The target is a GFA family protein from Enterobacteriaceae, possibly a single domain of it. The site spans strands and neighbouring loops, with charged side chains beside a glycine-rich stretch of backbone.

Target sequence: MDIKLSGGCLCGLIRFTAINPVSTHSCSCDKCQKHSGCQTAVWLEFHSADVEWTGEGGIPSLYRSSETSSRAFCPRCGSSMGAIDDAPVTALLSGAFDHNECLIFSPQSHSFQDMKPDWWRKIMPDTAS

The starting binder is an antibody Fv: VH: QVQLVQSGAEVKKPGSSVKVSCKASGYTFTDYAIHWVRQAPGQGLEWMGWIQVYNGDTQYNEKFKGRVTITADKSTSTAYMELSSLRSEDTAVYYCARYGAKQNYWGQGTTVTVSS VL: DIQMTQSPSSLSASVGDRVTITCKASQNVYQYLAWYQQKPGKAPKSLISSAKNLASGVPSRFSGSGSGTDFTLTISSLQPEDFATYFCQQYWDIPRTFGQGTKVEIK

Backbone model:
């Protein structure tokens, strides 16, 4: 059974559909924080072949953030979209999805817990602790 | 096989309104925006506006704002463009188009003639 | 509004000729420029998006180039089926705007 999701940037230039997410995780590493502007980011990962860019702007703009990964964003409105890895995985930010309230968007794991903000434990309890 | 099939030709009097339909098939209707473009006889193309089908958001060319309304019915996979207060210079072929990353698909066009 | 100006307005060429059509934007549209082909009585057909990316099924004799304000559509070896009117369109800003068109006639 295929799970199909959709989303896009704030201005509509960049839009996508994505099927069959392989994982959902959160991350508080430095690069995730700088990319999203938030102290924690929630990512849904897909095989890149399962992501289709449906907006008139085509694929998002890319910033090469490491030897293996690029950060994806809308060049017109600045919305952070995701990250595209060379090992053909596309991770999309949960905030970019049109309907992100269902259980598939709940992170199953968290990366770089040592960089997690102190206030998070007060209002967003760590499920691993 | 993406298809956009538009309603038939219309003859209208000045001051009246016209509503053109655009039925989409061959793709998931809510995944793409629908644009409306017109072409007066012997003239170039003029963008009228668009709708983001998934949420109903619209934007219009200011030339037509106040006279144009673009809507979509998700249950029938049909977009509509209504142009009010028609004038003789609104005589044109009206196209709907589905915009996408690699290419756009266009309806066959609907001729609207405004004459007294 | 971003004004799009095409040159020339029309041209005549022979089968096998290289044809070049230019499109100039009144302000920066980056790469957000499309080219369309339109035959009499038909809706426009996509040729190129993002200034240089061929649409599905478009022959490789068509190519696009440019960015910013100056764009070019090239047909490397004109074929009989290529007589048509060609339009550029910017999609960076609202309203989306088109060039006035270039009619290509085969001698």
């Amino acid at each position: 059974m295929d799970i199909k999701l959709s989303g896009g940037c704030l201005c509509g230039l960049i839009r996508f559909t994505a099927i069959n997410p392989v994982s959902t995780h959160s991350c508080s590493c430095d690069k995730c924080q700088k990319h999203s502007g938030c102290q924690t980011a929630v990512w849904l990962e897909f095989h890149s072949a399962d992501v289709e860019w449906t907006g008139e702007g085509g694929i998002p703009s890319l910033y090469r953030s490491s030897e293996t990964s690029s950060r994806a964003f809308c060049p017109r409105c600045g919305s952070s979209m995701g990250a595209i890895d060379d090992a053909p995985v596309t991770a999309l930010l949960s905030g970019a999805f049109d309907h992100n309230e269902c259980l598939i968007f709940s992170p199953q794991s968290h990366s770089f817990q040592d960089m997690k903000p102190d206030w998070w434990r007060k209002i967003m309890p760590d499920t691993a602790s | 096989q993406v298809q956009l099939v538009q309603s038939g030709a219309e003859v209208k009097k000045p001051g009246s309104s016209v509503k053109v339909s655009c039925k989409a098939s061959g793709y998931t209707f809510t995944d793409y925006a629908i644009h409306w473009v017109r072409q007066a006889p012997g003239q170039g193309l003029e963008w009228m506006g668009w709708i983001q089908v998934y949420n109903g958001d619209t934007q219009y060319n200011e030339k037509f704002k106040g006279r144009v309304t673009i809507t979509a019915d998700k249950s029938t996979s049909t977009a509509y463009m209504e142009l009010s207060s028609l004038r003789s210079e609104d005589t044109a072929v009206y196209y709907c188009a589905r915009y996408g990353a690699k290419q756009n698909y266009w309806g066959q066009g609907t001729t609207v003639t405004v004459s007294s | 509004d971003i004004q799009m100006t095409q040159s020339p307005s029309s041209l005549s060429a022979s089968v096998g000729d290289r044809v070049t059509i230019t499109c100039k934007a009144s302000q920066n549209v980056y790469q957000y420029l499309a080219w369309y082909q339109q035959k009499p009585g038909k809706a426009p057909k996509s040729l190129i998006s993002s200034a240089k990316n061929l649409a599905s099924g478009v022959p490789s004799r068509f190519s696009g180039s440019g960015s910013g304000t100056d764009f070019t559509l090239t047909i490397s070896s004109l074929q009989p089926e290529d007589f048509a009117t060609y339009f550029c369109q910017q999609y960076w800003d609202i309203p989306r705007t088109f060039g006035q068109g270039t009619k290509v006639e085969i001698k």

H: and L: mark the binder's heavy and light chains, each numbered sequentially, and unprefixed residues belong to the target. All structures and effects on binding here are computed, not measured.

At the outset, H:Asp31 forms a salt bridge with Lys4, H:Tyr54 lies against Arg15 and Asp98, and H:Ala101 hydrogen-bonds to Gly55. H:Tyr99, L:Tyr91 and L:Arg96 surround Glu56, while L:Trp92 rests on Pro75 and Arg76.

## A longer acid

What happens when H:Asp31, in CDR-H1, changes to Glu? The edit is expected to enhance affinity and is carried forward. The Lys4 salt bridge remains, joined by packing on Ser6 and a backbone hydrogen bond to Arg15. H:Tyr54 loses Arg15, but H:Trp50, H:Gln52 and H:Ala101 gain contacts. The extra methylene may let the loop settle more comfortably while still reaching the lysine.

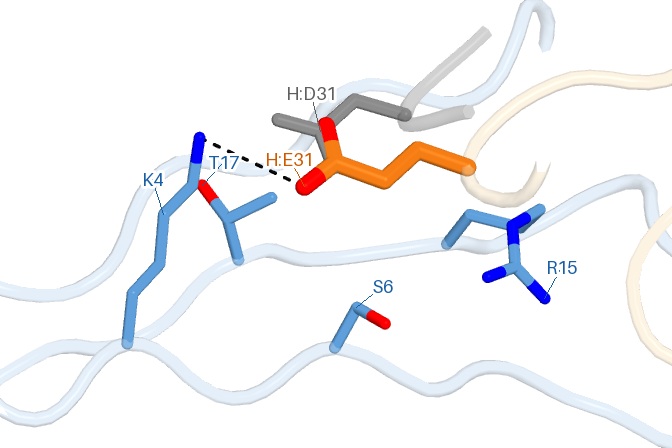
H:Asp31 to Glu near Lys4, Ser6, Arg15 and Thr17, with the old side chain gray, the new one orange and target residues blue. In every panel, a dashed line is a polar contact in that particular model; the text follows the consensus of the predictions, so the two can differ.

## Two glycines

What if H:Glu31 to Gly is paired with H:Ala33 to Gly? The prediction comes out about level, so the best design so far stands. H:Gly31 keeps the backbone bond to Arg15 but gives up Lys4 and Ser6, and position 33 has no steady contact either way. The contacts do not explain why losing a salt bridge costs so little.

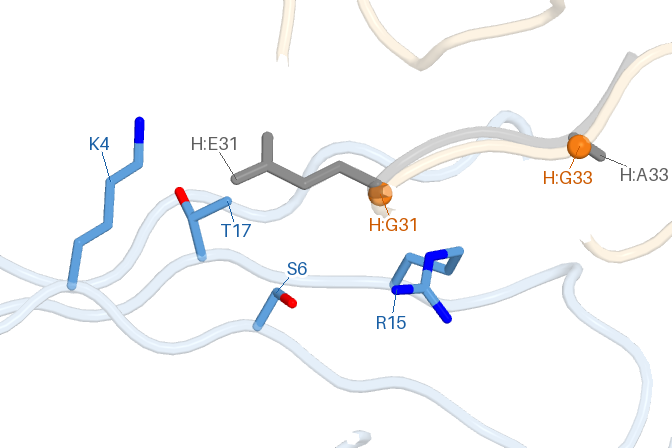
H:Glu31 to Gly and H:Ala33 to Gly, with Lys4, Ser6, Arg15 and Thr17.

## Both third loops

How do H:Ala101 to Val and L:Arg96 to Glu fare together? They come out far behind in the prediction, with no reliable placement on the target. Previously, H:Ala101 bonded to the Thr54 backbone and L:Arg96 paired with Glu56. Putting an acid opposite Glu56 plausibly causes repulsion, though the edits are not separated here.

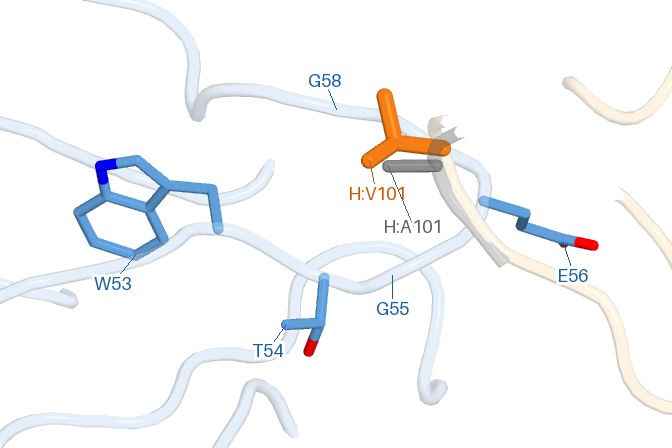
H:Ala101 to Val, with Trp53, Thr54, Gly55, Glu56 and Gly58.

## From ring to amide

And L:Tyr91 to Asn, in CDR-L3? Expected affinity is essentially unchanged, and tyrosine stays. Asparagine keeps the packing and backbone bond at Glu56 and adds another hydrogen bond there, but loses Leu13 and Arg76. Elsewhere, L:Trp92 picks up Leu13, while the H:Lys102 salt bridge to Glu52 disappears. Gains and losses seem to cancel.

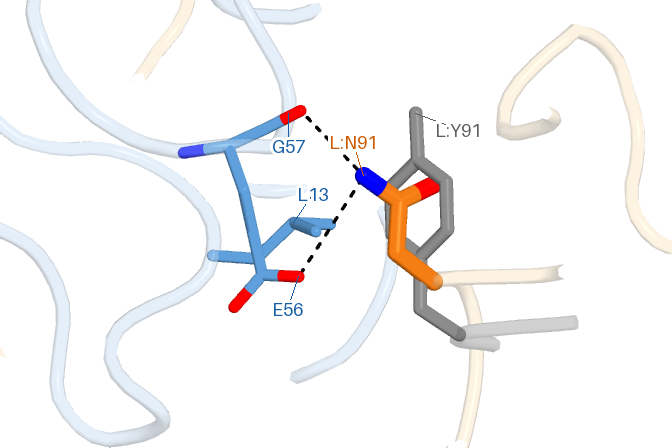
L:Tyr91 to Asn beside Leu13, Glu56 and Gly57.

## One hydroxyl

What does H:Tyr99 to Phe do in CDR-H3? It comes out ahead in the prediction and joins the best design so far. Both rings pack on Glu56, so the contacts offer no explanation. Perhaps phenylalanine avoids the cost of burying a hydroxyl that has no hydrogen-bond partner on the target.

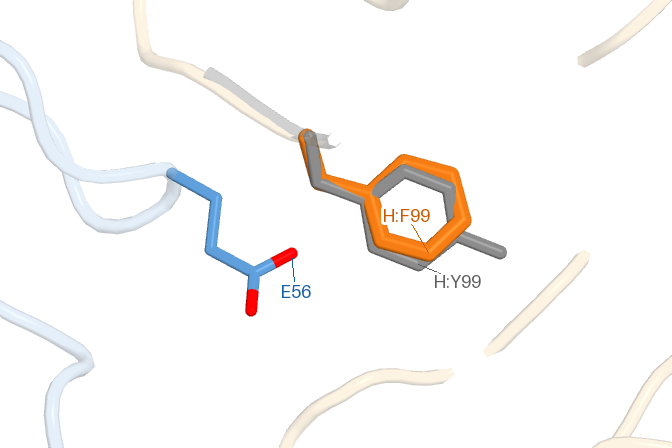
H:Tyr99 to Phe next to Glu56.

## An acid in CDR-H2

Now suppose we change H:Tyr54 to Glu? This is expected to reduce affinity sharply. Tyrosine packed on Asp98; glutamate also touches it and adds packing and a hydrogen bond with His99. But it brings two negative charges together and removes a broad ring, which probably outweighs the new contacts.

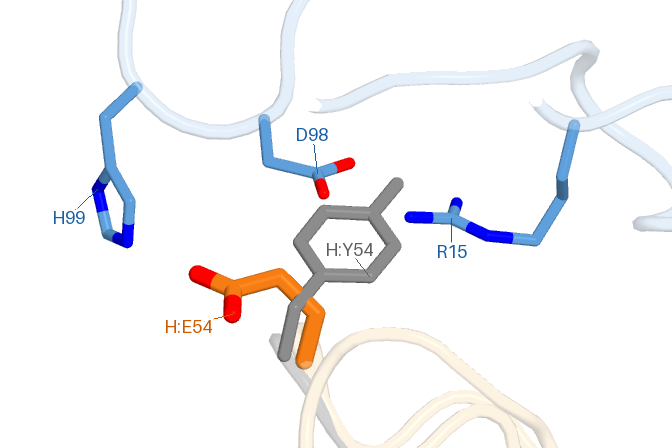
H:Tyr54 to Glu, with Arg15, Asp98 and His99.

## Threonine and tyrosine

Where does H:Glu31 to Thr, combined with L:Trp92 to Tyr, leave us? Far behind in the prediction, and without a trustworthy pose. The edits disturb two separate patches: H:Glu31 engaged Lys4, Arg15 and Thr17, and L:Trp92 covered Pro75 and Arg76. This design alone cannot divide the blame.

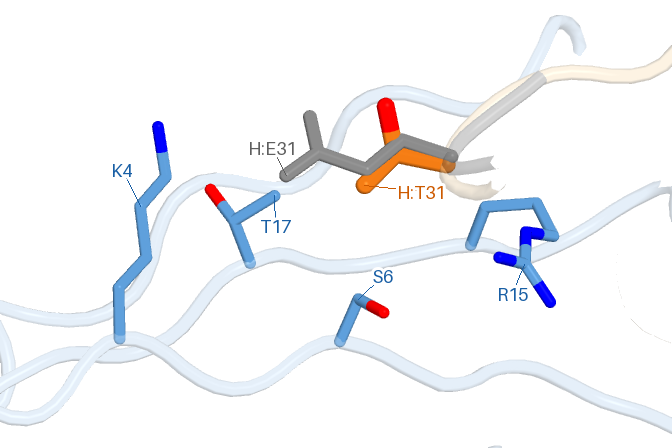
H:Glu31 to Thr, with Lys4, Ser6, Arg15 and Thr17.

## Length without charge

What about H:Glu31 to Met? Predicted affinity falls steeply. Methionine keeps the backbone bond to Arg15 and packs on Lys4 and Ser6, but loses the salt bridge and Thr17. Since the glycine design managed without that bridge, the trouble may be a bulky nonpolar group occupying a polar spot.

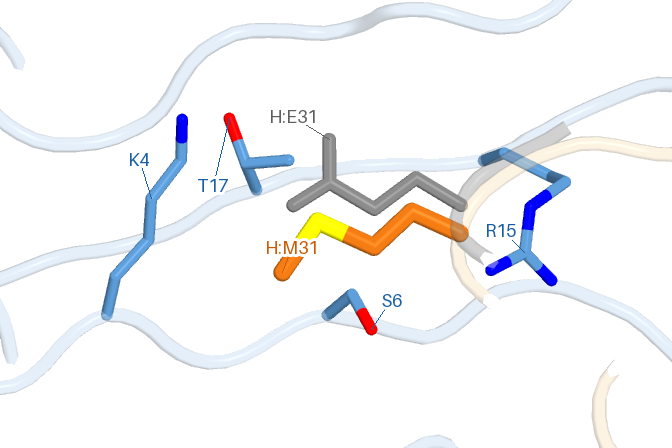
H:Glu31 to Met among Lys4, Ser6, Arg15 and Thr17.

## Two positive charges

How does the binder respond to H:His35 to Arg with H:Tyr54 to Lys? It comes out far behind, and the prediction finds no dependable binding arrangement. H:His35 only grazed Glu56, and H:Tyr54 lay on Asp98. Nearby acids do not guarantee that bases fit: arginine might crowd the interface, or lysine might be a poor substitute for the ring.

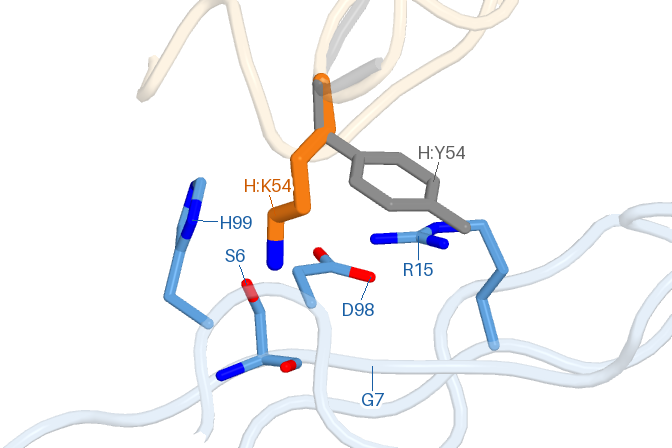
H:Tyr54 to Lys, laid onto the earlier design's pose, with Ser6, Gly7, Arg15, Asp98 and His99.

## The ring in CDR-L3

What does L:Trp92 to Tyr do by itself? It is expected to reduce affinity. Tyrosine makes a backbone hydrogen bond to Arg76 but loses the packing on Pro75 and Arg76, and H:Glu31 slips off Thr17. The larger indole likely covers this loop better. The setback is smaller than with H:Thr31 included, suggesting that threonine added its own cost.

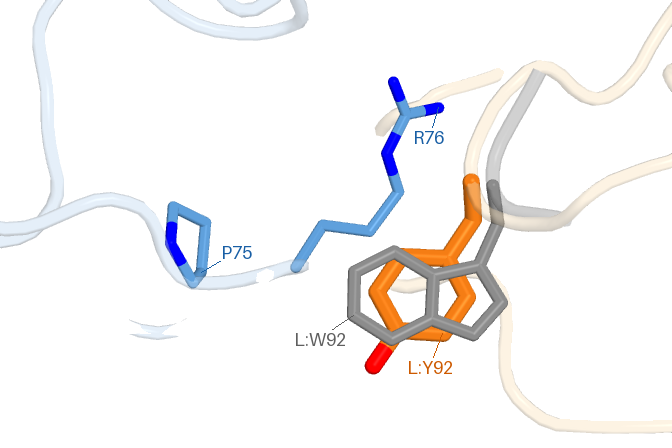
L:Trp92 to Tyr beside Pro75 and Arg76.

## A shorter acid

With H:Phe99 in place, what follows from H:Glu31 to Asp? The design comes out behind in the prediction. Aspartate hydrogen-bonds to Ser6 and keeps the backbone bond to Arg15, but loses Lys4 and Thr17 and sits near the like-charged Asp98. Both comparisons of these acids favor glutamate, probably because it places its charge better.

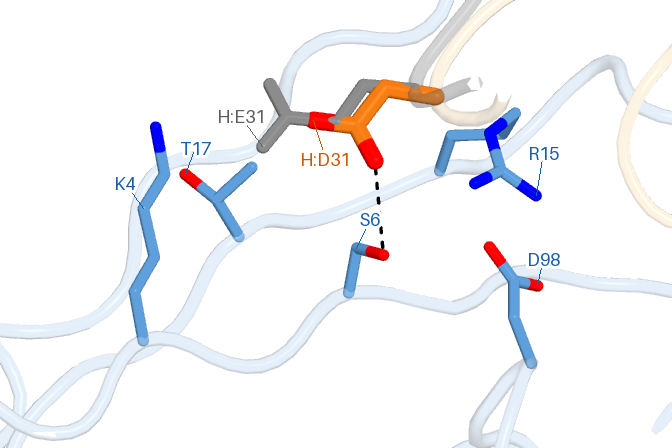
H:Glu31 to Asp, with Lys4, Ser6, Arg15, Thr17 and Asp98.

## A hydroxyl in CDR-H1

What of H:Tyr32 to Phe? It comes out roughly even in the prediction and is not adopted. Either ring packs on Thr54, so the hydroxyl appears to matter little here.

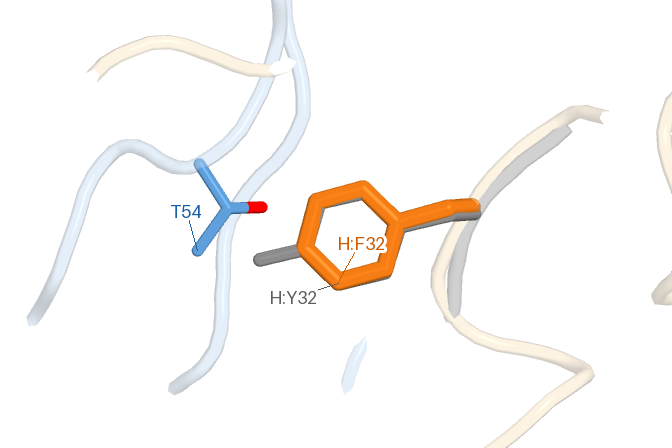
H:Tyr32 to Phe next to Thr54.

## Two small polar residues

What results from H:Tyr54 to Asp alongside H:Phe99 to Thr? A large drop in expected affinity, with no convincing complex. The rings that packed on Asp98 and Glu56 are both gone. Aspartate may repeat glutamate's charge conflict with Asp98, but neither edit is isolated.

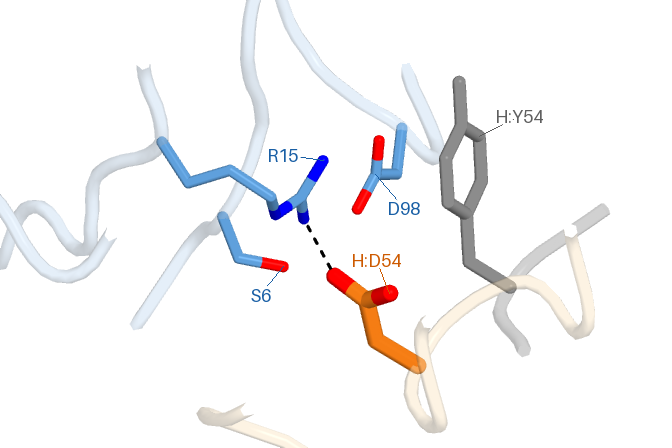
H:Tyr54 to Asp, with Ser6, Arg15 and Asp98.

## An indole and a threonine

How about H:Tyr54 to Trp together with L:Pro95 to Thr? The pair is expected to enhance affinity, and both edits are kept. Tryptophan packs on Arg15 as well as Asp98, although H:Trp50 loses Cys11. Neither residue at L:95 contacts the target steadily. A broader ring against arginine is a plausible benefit, but threonine could contribute by reshaping its loop.

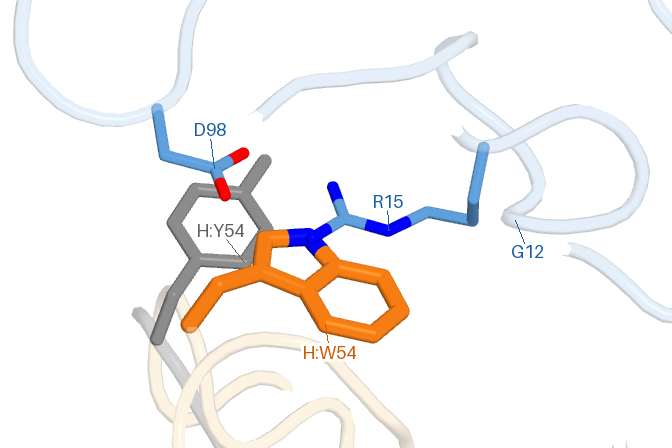
H:Tyr54 to Trp, with Gly12, Arg15 and Asp98.

## Tyrosine and valine

What if we combine H:Trp54 to Tyr with H:Ala101 to Val? The prediction puts this design behind. Tyrosine loses Arg15; valine keeps Thr54 and reaches Gly58 but drops the backbone bond to Gly55. Either loss could matter. Valine does allow a pose here, which points toward L:Glu96 as the main problem in the earlier pairing.

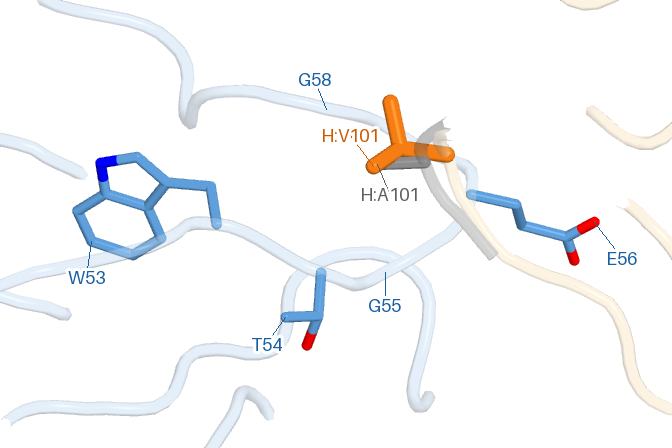
H:Ala101 to Val near Trp53, Thr54, Gly55, Glu56 and Gly58.

## Glutamine and tyrosine

What comes of H:Ala101 to Gln with L:Ile94 to Tyr? Together they are expected to reduce affinity. Glutamine preserves the backbone bonds to Thr54 and Gly55 and adds packing on Gly58, while either residue at L:94 merely brushes Arg76. These contacts leave the decline unexplained.

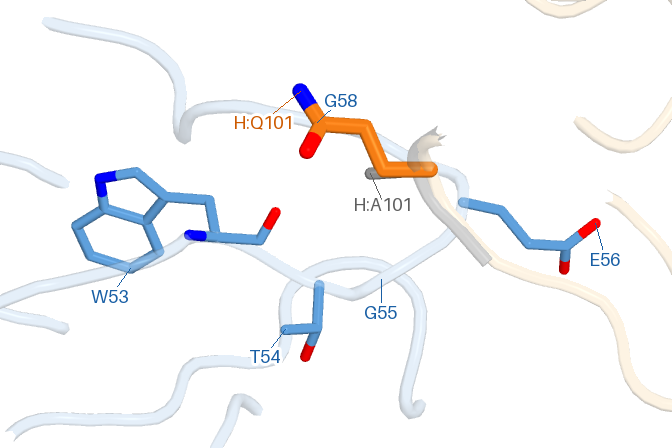
H:Ala101 to Gln, with Trp53, Thr54, Gly55, Glu56 and Gly58.

## What the target asks of a binder

The best design overall carries H:Asp31 to Glu, H:Tyr54 to Trp, H:Tyr99 to Phe and L:Pro95 to Thr. It comes out far ahead of the start in the prediction, with a confidently modelled interface.

Its sequence is: VH: QVQLVQSGAEVKKPGSSVKVSCKASGYTFTEYAIHWVRQAPGQGLEWMGWIQVWNGDTQYNEKFKGRVTITADKSTSTAYMELSSLRSEDTAVYYCARFGAKQNYWGQGTTVTVSS VL: DIQMTQSPSSLSASVGDRVTITCKASQNVYQYLAWYQQKPGKAPKSLISSAKNLASGVPSRFSGSGSGTDFTLTISSLQPEDFATYFCQQYWDITRTFGQGTKVEIK

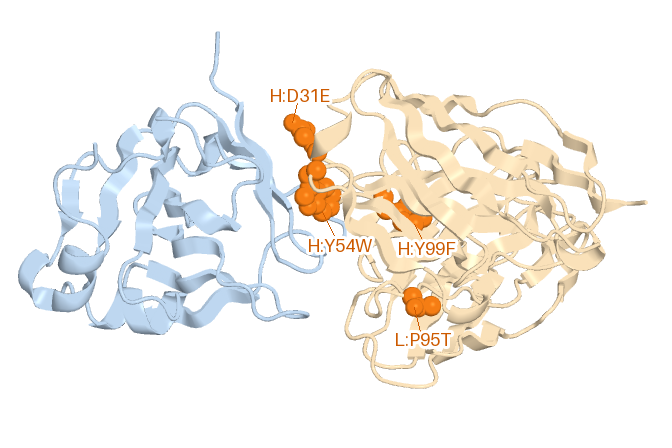
The whole final complex, with the target pale blue, the binder pale orange and side chains that differ from the start as orange spheres.

The predictions favor glutamate at H:31, facing Lys4, and aromatic surfaces elsewhere: tryptophan at H:54 over Arg15 and Asp98, phenylalanine at H:99 against Glu56, and tryptophan at L:92 on Pro75 and Arg76. They also support keeping L:Arg96 opposite Glu56 and a small alanine at H:101, whose backbone pairs with Thr54 and Gly55. The evidence for H:Trp54, L:Arg96 and H:Ala101 comes from paired edits and is less certain. H:32 accepts either tyrosine or phenylalanine, and L:91 tolerates asparagine.

The predictions disfavor methionine or aspartate at H:31, an acid at H:54 beside Asp98 and a smaller ring at L:92, and they suggest avoiding an acid at L:96 facing Glu56.